# Mutating a nanobody against a Pseudoxanthomonas helix-turn-helix protein

The target is a helix-turn-helix protein from Pseudoxanthomonas.

Target sequence: MKATMAIRIRRARVGASLTQTQLADQLDVHRSAVPQWEREPGGTHPSVGHLSQIAVATKVAFEWLATGRGAEHAPAQPAHDARVYAANELEAGCLDALRRVPARKQTVICKLLDELTRKR

Starting nanobody, numbered sequentially rather than by an antibody scheme: QVQLQESGGGLVQPGGSLRLSCAASGLTSSISRMGWFRQAPGKEREFVAMIKLLTGITDYADSVKGRFTISRDNGKNTVYLQMDSLKPEDTAVYYCAARSYSSYTGGPRTGFDSWGQGTQVTVSS

In silico complex, binder last:
Amino acid sequence: MKATMAIRIRRARVGASLTQTQLADQLDVHRSAVPQWEREPGGTHPSVGHLSQIAVATKVAFEWLATGRGAEHAPAQPAHDARVYAANELEAGCLDALRRVPARKQTVICKLLDELTRKR
Amino acid sequence: QVQLQESGGGLVQPGGSLRLSCAASGLTSSISRMGWFRQAPGKEREFVAMIKLLTGITDYADSVKGRFTISRDNGKNTVYLQMDSLKPEDTAVYYCAARSYSSYTGGPRTGFDSWGQGTQVTVSS
């Protein structure tokens, strides 16, 4: 069984010996955000930007944190350079299409996707 | 408690460079970020730069962007401020500051609760 994103976030944080408040401090989010990201069921999801910062702060691979695929810990490359790889054909098609879009429009699309994944 | 010791201040000509250092000691595991503030005579202390110790994310005052670089020593609690292209307006006492995890104040430039004694930087011909 694959762990959910909430479980992976908690595992990454605990593995880095960070409290929820300490992680929130590093991300400049309210201290209540991390418990909500780790809540199952009924929690919220971090933005892609916050997820990347979690990966850096906890020294885990972004792909594993975001999707559950691959090794939990990053290989020997800078954590700020975390990469996300497609998990299936649909994601691969979306990524390929996104790469053909002009950069200013890519920003708009990513903001829209962030909004669509936000829960109340 | 956290103790902060600055070094590297001095007199330099306009256009010159200086590198400030700040070493933290004591309860350093409680430090979430470190930064630099400065105070010129008769003026309020102002933010210069900060770095988050776990992620390396930095923030700079607009007046120093592109000229100053904050960095940290890997695995140690020492931060540096490389100051290039110095101007007379940069003349001030520079203070190292640390923010502990125990306070949340709602912004990247606030909540610094430990301070060094300051080091003088003078930019003059």

All structures and changes in binding are computational predictions, and none has been confirmed by measurement.

## 1. Tyr104→Trp

Predicted consequence of Tyr104→Trp: preserved binding. In the binder's third complementarity-determining loop (CDR3), tyrosine rests against target Val29, whereas the larger indole lies against target His30. Binder Tyr101 also loses its packing on target Gln26. The exchange appears to bring no net benefit, and the starting design is kept.

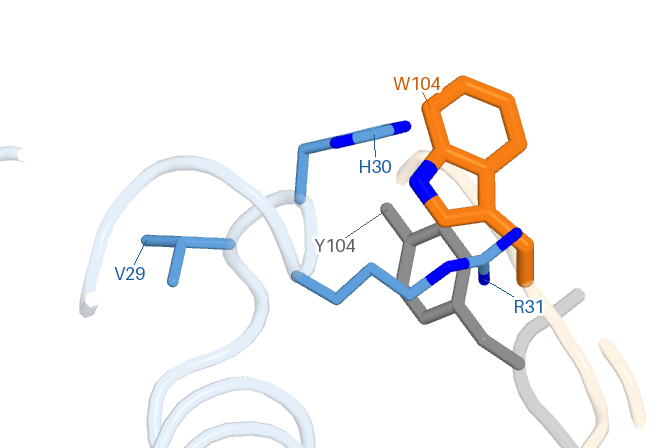
Tyr104→Trp beside target Val29, His30 and Arg31, with the old side chain in gray, the new one in orange and target residues in blue. Dashes in these pictures mark polar contacts in a single prediction; the description keeps to bonds found in a majority of the models.

## 2. Leu54→Thr and Tyr101→His

Modelled outcome of Leu54→Thr with Tyr101→His: a less stable complex. Leu54 in CDR2 originally packs against target Leu18 and Gln26, while Tyr101 in CDR3 covers target Gln22, Asp25 and Gln26. The variant cannot be placed reliably on the target. Both replacements offer less nonpolar surface, which may matter, but their effects cannot be separated.

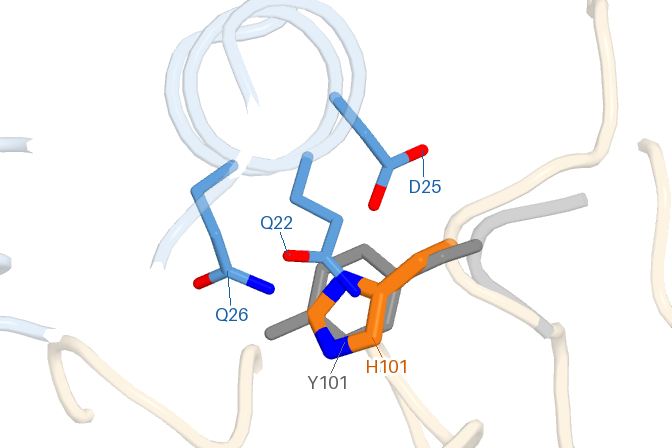
Tyr101→His near target Gln22, Asp25 and Gln26, with the variant laid onto the earlier design's pose.

## 3. Ser32→Ala and Ile57→Leu

Against the best design so far, Ser32→Ala with Ile57→Leu is predicted to lose on binding. Ser32 in CDR1 hydrogen-bonds to target Asp25 and has a backbone hydrogen bond with target Gln26; Ile57 in CDR2 leans on target Gln53. Alanine removes a hydroxyl and leucine moves a branch point. Either could be responsible, and the new contacts are uncertain.

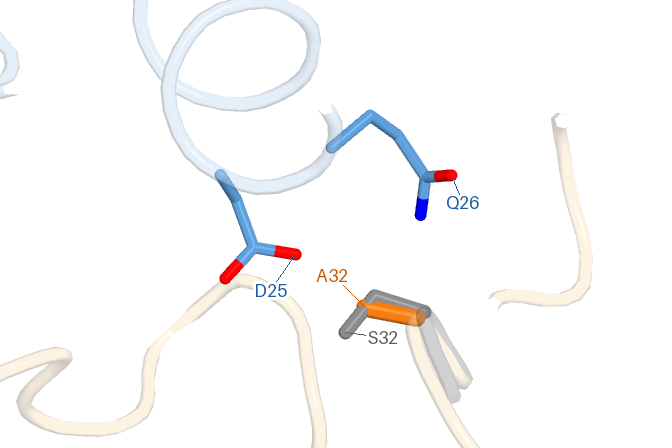
Ser32→Ala near target Asp25 and Gln26, with the variant superimposed on the earlier pose.

## 4. Ser32→Lys and Arg33→Lys

Computed consequence of Ser32→Lys with Arg33→Lys: weakened binding. Arg33 in CDR1 forms salt bridges with target Asp25 and Asp28 and hydrogen-bonds to the Asp25 backbone. The variant has no dependable pose, despite bringing more positive charge to an acidic patch. Serine's small size or arginine's branched array of hydrogen-bond donors may count for more than net charge.

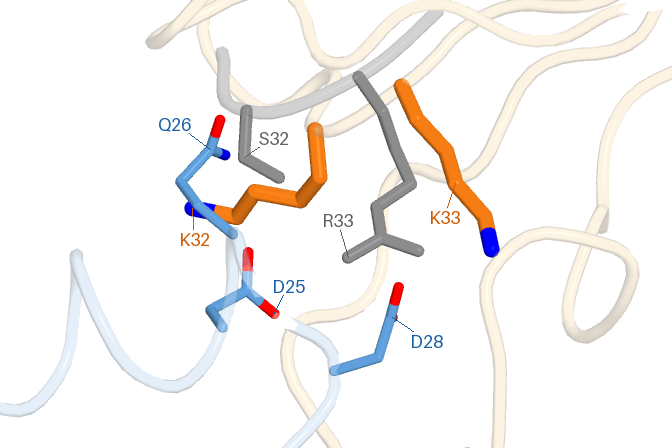
Ser32→Lys and Arg33→Lys with target Asp25, Gln26 and Asp28.

## 5. Ser32→Tyr and Thr55→Asn

Predicted outcome of Ser32→Tyr with Thr55→Asn: a destabilized complex. A bulky ring replaces the serine bonded to target Asp25, and a more polar amide replaces the CDR2 threonine resting on target Val56 and Ala57. Crowding and poorer nonpolar packing are both plausible, but no trustworthy structure emerges to distinguish them.

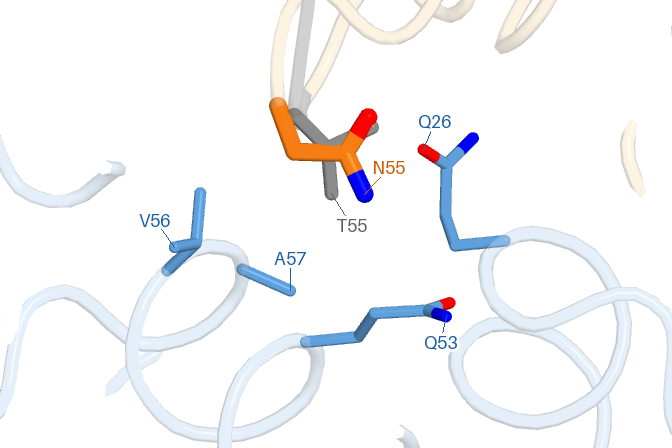
Thr55→Asn overlaid on the earlier pose, near target Gln26, Gln53, Val56 and Ala57.

## 6. Lys52→Phe

Against the best design so far, Lys52→Phe is expected to lose on binding. Lys52 in CDR2 lies along target Gln26, hydrogen-bonds to its backbone and forms a salt bridge with target Asp28. Phenylalanine can make neither polar interaction. The variant's placement is unresolved, and in this design nothing seems to make up for the loss.

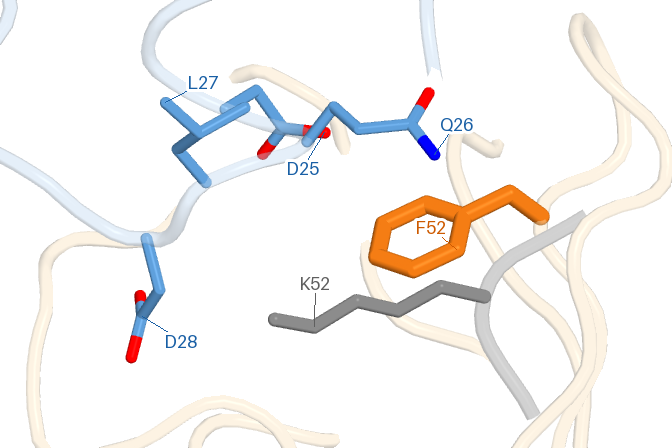
Lys52→Phe with target Asp25, Gln26, Leu27 and Asp28.

## 7. Lys52→Arg

Modelled consequence of Lys52→Arg: weakened binding. Arginine retains the charge that pairs lysine with target Asp28, but carries it on a longer side chain with a broad, flat tip. No convincing pose results, which suggests that positive charge alone does not satisfy this position.

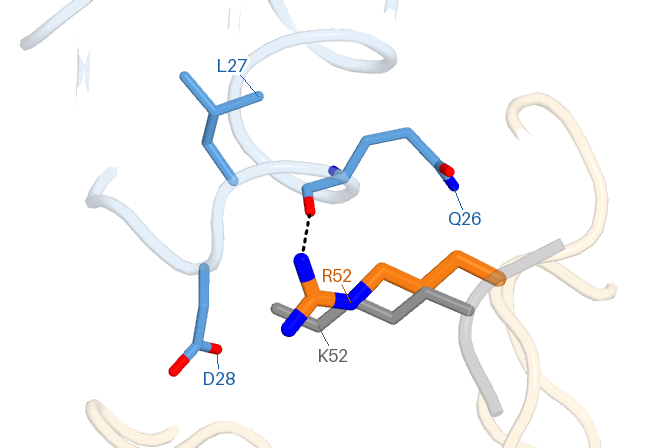
Lys52→Arg with target Gln26, Leu27 and Asp28.

## 8. Leu54→Arg and Pro108→Ile

Computed outcome of Leu54→Arg with Pro108→Ile: a less stable complex. Arginine introduces a charge where leucine meets the nonpolar target Leu18. Pro108 in CDR3 only grazes target Asp28, though its ring may restrain the loop. With the variant's geometry uncertain, neither mutation can be singled out. The starting design remains the best so far.

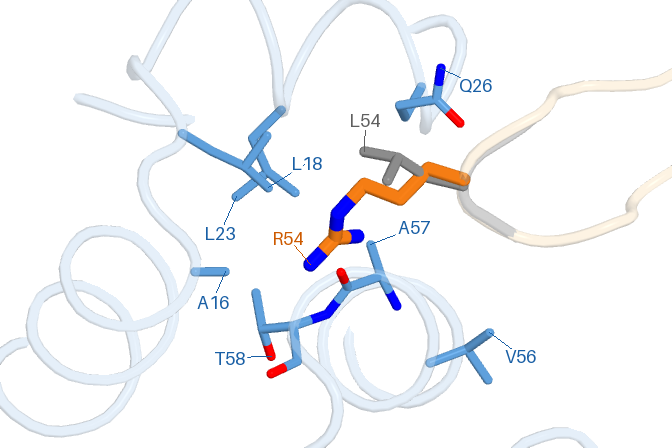
Leu54→Arg laid onto the earlier pose, among target residues including Leu18, Leu23, Gln26 and Ala57.

## 9. Leu53→Thr and Tyr104→Trp

Against the best design so far, Leu53→Thr with Tyr104→Trp is predicted to win on binding. Leu53 in CDR2 has no steady target contact, whereas threonine brushes target Gln26. Binder residue 104 leaves target Val29 for a light touch on Arg31. The pose shifts: binder Leu54 and Thr55 gain backbone hydrogen bonds with target Gln26, and Thr55 leaves target Val56.

Since Tyr104→Trp alone is neutral, the gain points to Thr53, alone or in concert with tryptophan. The smaller, polar residue may let CDR2 settle against the target helix. Both mutations are carried forward.

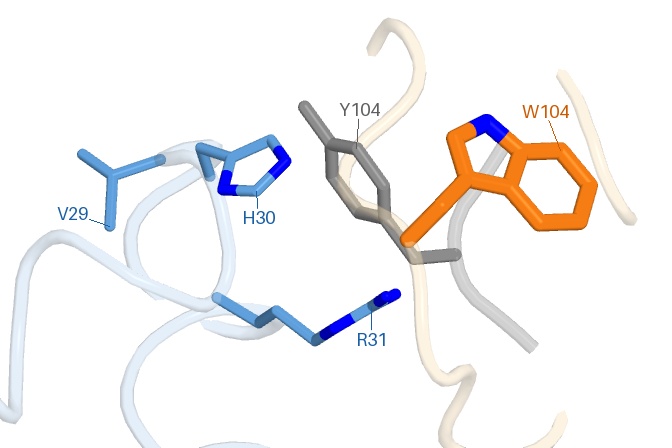
Tyr104→Trp with target Val29, His30 and Arg31.

## 10. Lys52→His

Predicted consequence of Lys52→His: weakened binding. Binder Lys52 still reaches target Asp28 and the backbone of target Gln26. Histidine, shorter and mostly uncharged, may give up those interactions without an adequate substitute, although the modelled placement is too uncertain to show this. The mutation is dropped.

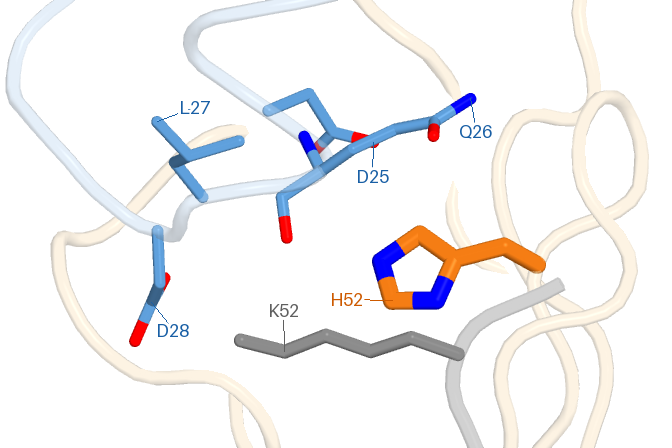
Lys52→His with target Asp25, Gln26, Leu27 and Asp28.

## 11. Lys52→Phe

Modelled outcome of Lys52→Phe: a more stable complex. Lysine's salt bridge and hydrogen bond give way to a ring packed against target Gln26 and Asp28, and binder Thr55 gains packing on Gln26.

The same mutation is unfavorable in variant 6, which lacks Thr53 and Trp104. The shifted pose plausibly gives the ring a surface to lie on, so a mutation's value can depend on the sequence around it. Phe52 is carried forward.

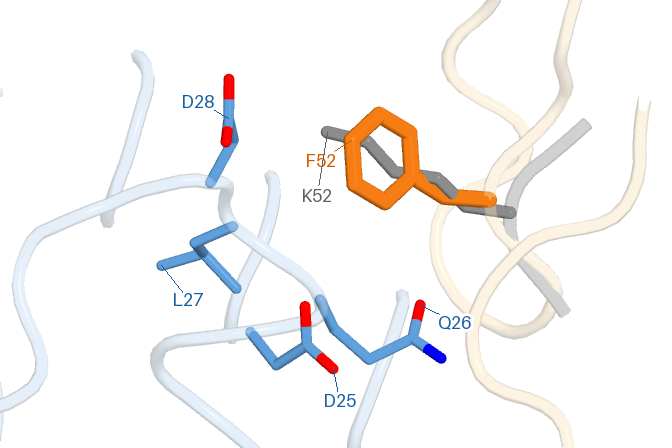
Lys52→Phe beside target Asp25, Gln26, Leu27 and Asp28.

## 12. Gly106→Glu and Pro108→Lys

Against the best design so far, Gly106→Glu with Pro108→Lys is expected to win on binding. In CDR3, Lys108 packs against target Asp28, which proline only skims. Their opposite charges may help, although no salt bridge appears. Binder residue 106 makes no lasting target contact before or after, but replacing glycine could alter the loop's flexibility. Neither effect is isolated, and both mutations are kept.

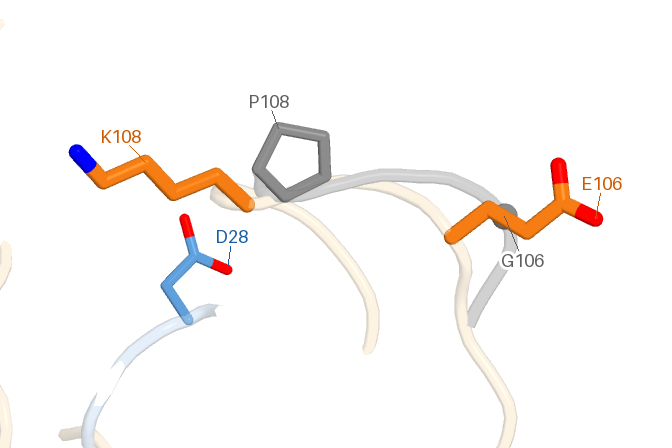
Pro108→Lys and Gly106→Glu with target Asp28.

## 13. Ile57→Thr

Computed consequence of Ile57→Thr: strengthened binding. Isoleucine's packing on target Gln53 dwindles to a faint contact. Binder Thr55 loses its own packing on that residue and its backbone hydrogen bond with target Gln26, while Arg99 in CDR3 recovers the salt bridge to target Asp25 seen in the starting design. A smaller, more polar residue may allow a useful readjustment, though these mixed changes do not settle the cause. Thr57 is carried forward.

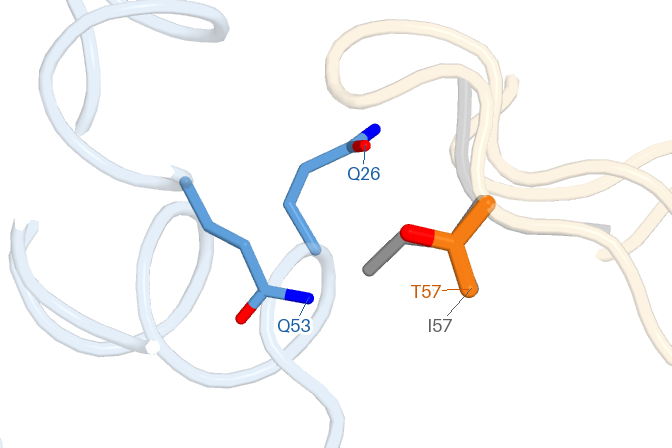
Ile57→Thr with target Gln26 and Gln53.

## 14. Ser32→Asp and Lys108→Tyr

Predicted outcome of Ser32→Asp with Lys108→Tyr: a greatly destabilized complex. Aspartate places a negative charge where serine bonds to target Asp25, and tyrosine removes a positive charge beside target Asp28. No reliable pose is found. Both mutations plausibly worsen the electrostatic match to this acidic patch, and neither is kept.

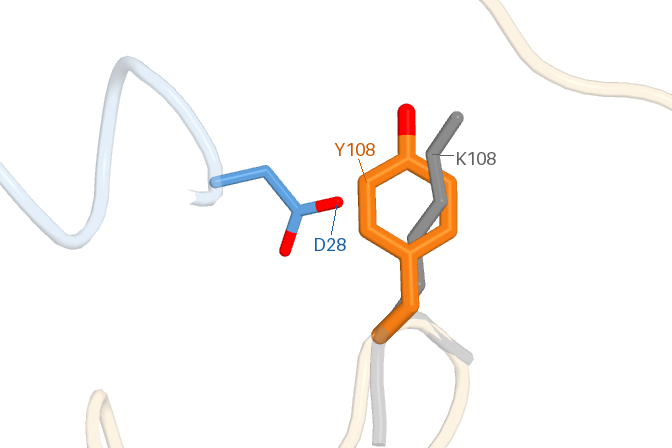
Lys108→Tyr near target Asp28, with the variant superimposed on the earlier pose.

## 15. Leu54→Ile

Against the best design so far, Leu54→Ile is predicted to lose heavily on binding. Isoleucine keeps the backbone hydrogen bond with target Gln26 and the packing on Gln26 and Ala57, but no longer packs against target Leu18. Binder Arg99 loses its salt bridge, although binder Thr55 regains its backbone bond with Gln26. Leucine branches farther from the backbone, which may give it a fit that its isomer cannot reproduce. Leu54 stays.

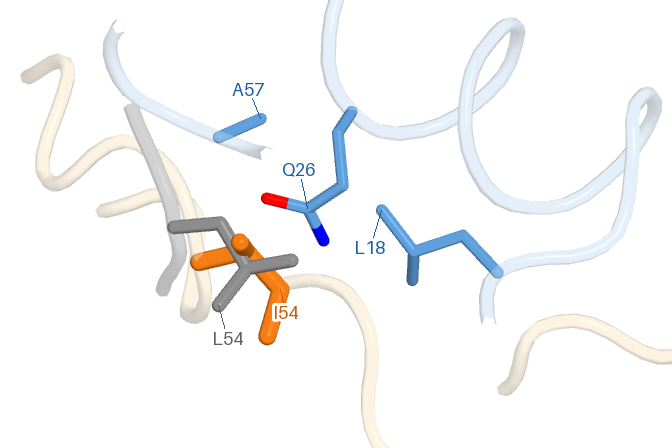
Leu54→Ile with target Leu18, Gln26 and Ala57.

## 16. Lys108→Arg

Modelled consequence of Lys108→Arg: preserved binding. Arginine maintains the packing on target Asp28 and adds a salt bridge to it. The cost of stripping water from the charged groups may offset the new attraction. Lys108 is retained.

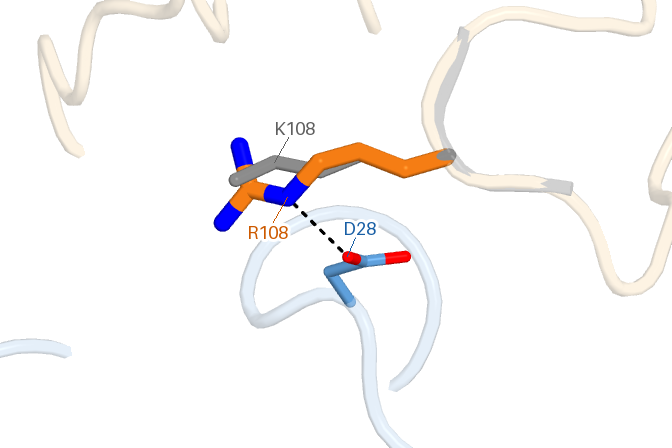
Lys108→Arg beside target Asp28, with the old binder laid onto the new pose.

## 17. Tyr101→Pro

Computed outcome of Tyr101→Pro: a less stable complex. Proline still meets target Gln22 and Asp25, but forfeits tyrosine's packing and hydrogen bond with target Gln26. Binder Ser32 trades its backbone bond with Gln26 for packing, binder Thr55 loses its packing there, and binder Trp104 picks up target His30. A looser hold on Gln26 is a plausible cause, as is proline's constraint on the backbone. Tyr101 stays.

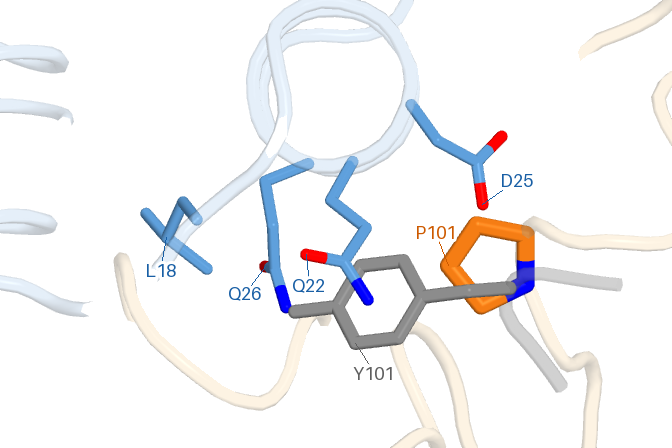
Tyr101→Pro with target Leu18, Gln22, Asp25 and Gln26.

## 18. Ile31→Leu and Thr53→Ile

Against the best design so far, Ile31→Leu with Thr53→Ile is expected to lose on binding. Residue 31 in CDR1 only grazes target Gln26 in either form. Binder Thr53 by now hydrogen-bonds to Gln26, whereas isoleucine, lacking a hydroxyl, merely brushes it. The missing bond is the more visible explanation, but a contribution from Leu31 cannot be excluded. Both mutations are dropped.

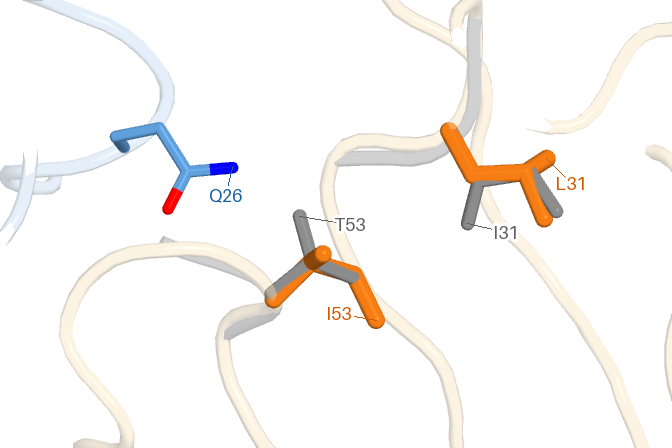
Thr53→Ile and Ile31→Leu near target Gln26, with the old binder laid onto the new pose.

## What the target wants from a binder

The best design overall is variant 13, which carries Lys52→Phe, Leu53→Thr, Ile57→Thr, Tyr104→Trp, Gly106→Glu and Pro108→Lys. It is predicted to bind far better than the starting nanobody, and its interface is modelled with confidence.

Final sequence: QVQLQESGGGLVQPGGSLRLSCAASGLTSSISRMGWFRQAPGKEREFVAMIFTLTGTTDYADSVKGRFTISRDNGKNTVYLQMDSLKPEDTAVYYCAARSYSSWTEGKRTGFDSWGQGTQVTVSS

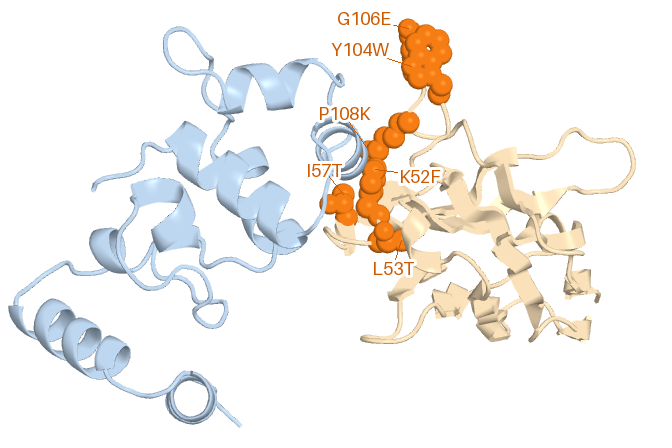
The final complex, with the target in pale blue, the binder in pale orange and side chains that differ from the start as orange spheres.

The predictions favor a binder that closely surrounds Gln26 on the target helix. CDR2 supplies a small hydrogen-bonding residue at 53, packing from Thr55, and a leucine at 54 that also reaches target Leu18 and Ala57. Phenylalanine is favored at binder position 52 once Thr53 and Trp104 are present. From CDR3, Tyr101 lays its ring along the helix and hydrogen-bonds to Gln26.

For target Asp25 and Asp28, the predictions favor a small hydrogen-bond donor at binder position 32 and positive partners in Arg33 and Arg99, with lysine and arginine serving about equally at 108. At the binder's periphery, threonine is preferred to isoleucine at 57, while Trp104 rests on target Arg31 but shows no benefit when introduced alone.

The predictions argue against isoleucine at binder position 54, proline at 101, and arginine or histidine at 52. On the evidence of paired mutations only, they also discourage replacing Ser32, removing the hydroxyl of Thr53, or making the binder more negative opposite the target's aspartates.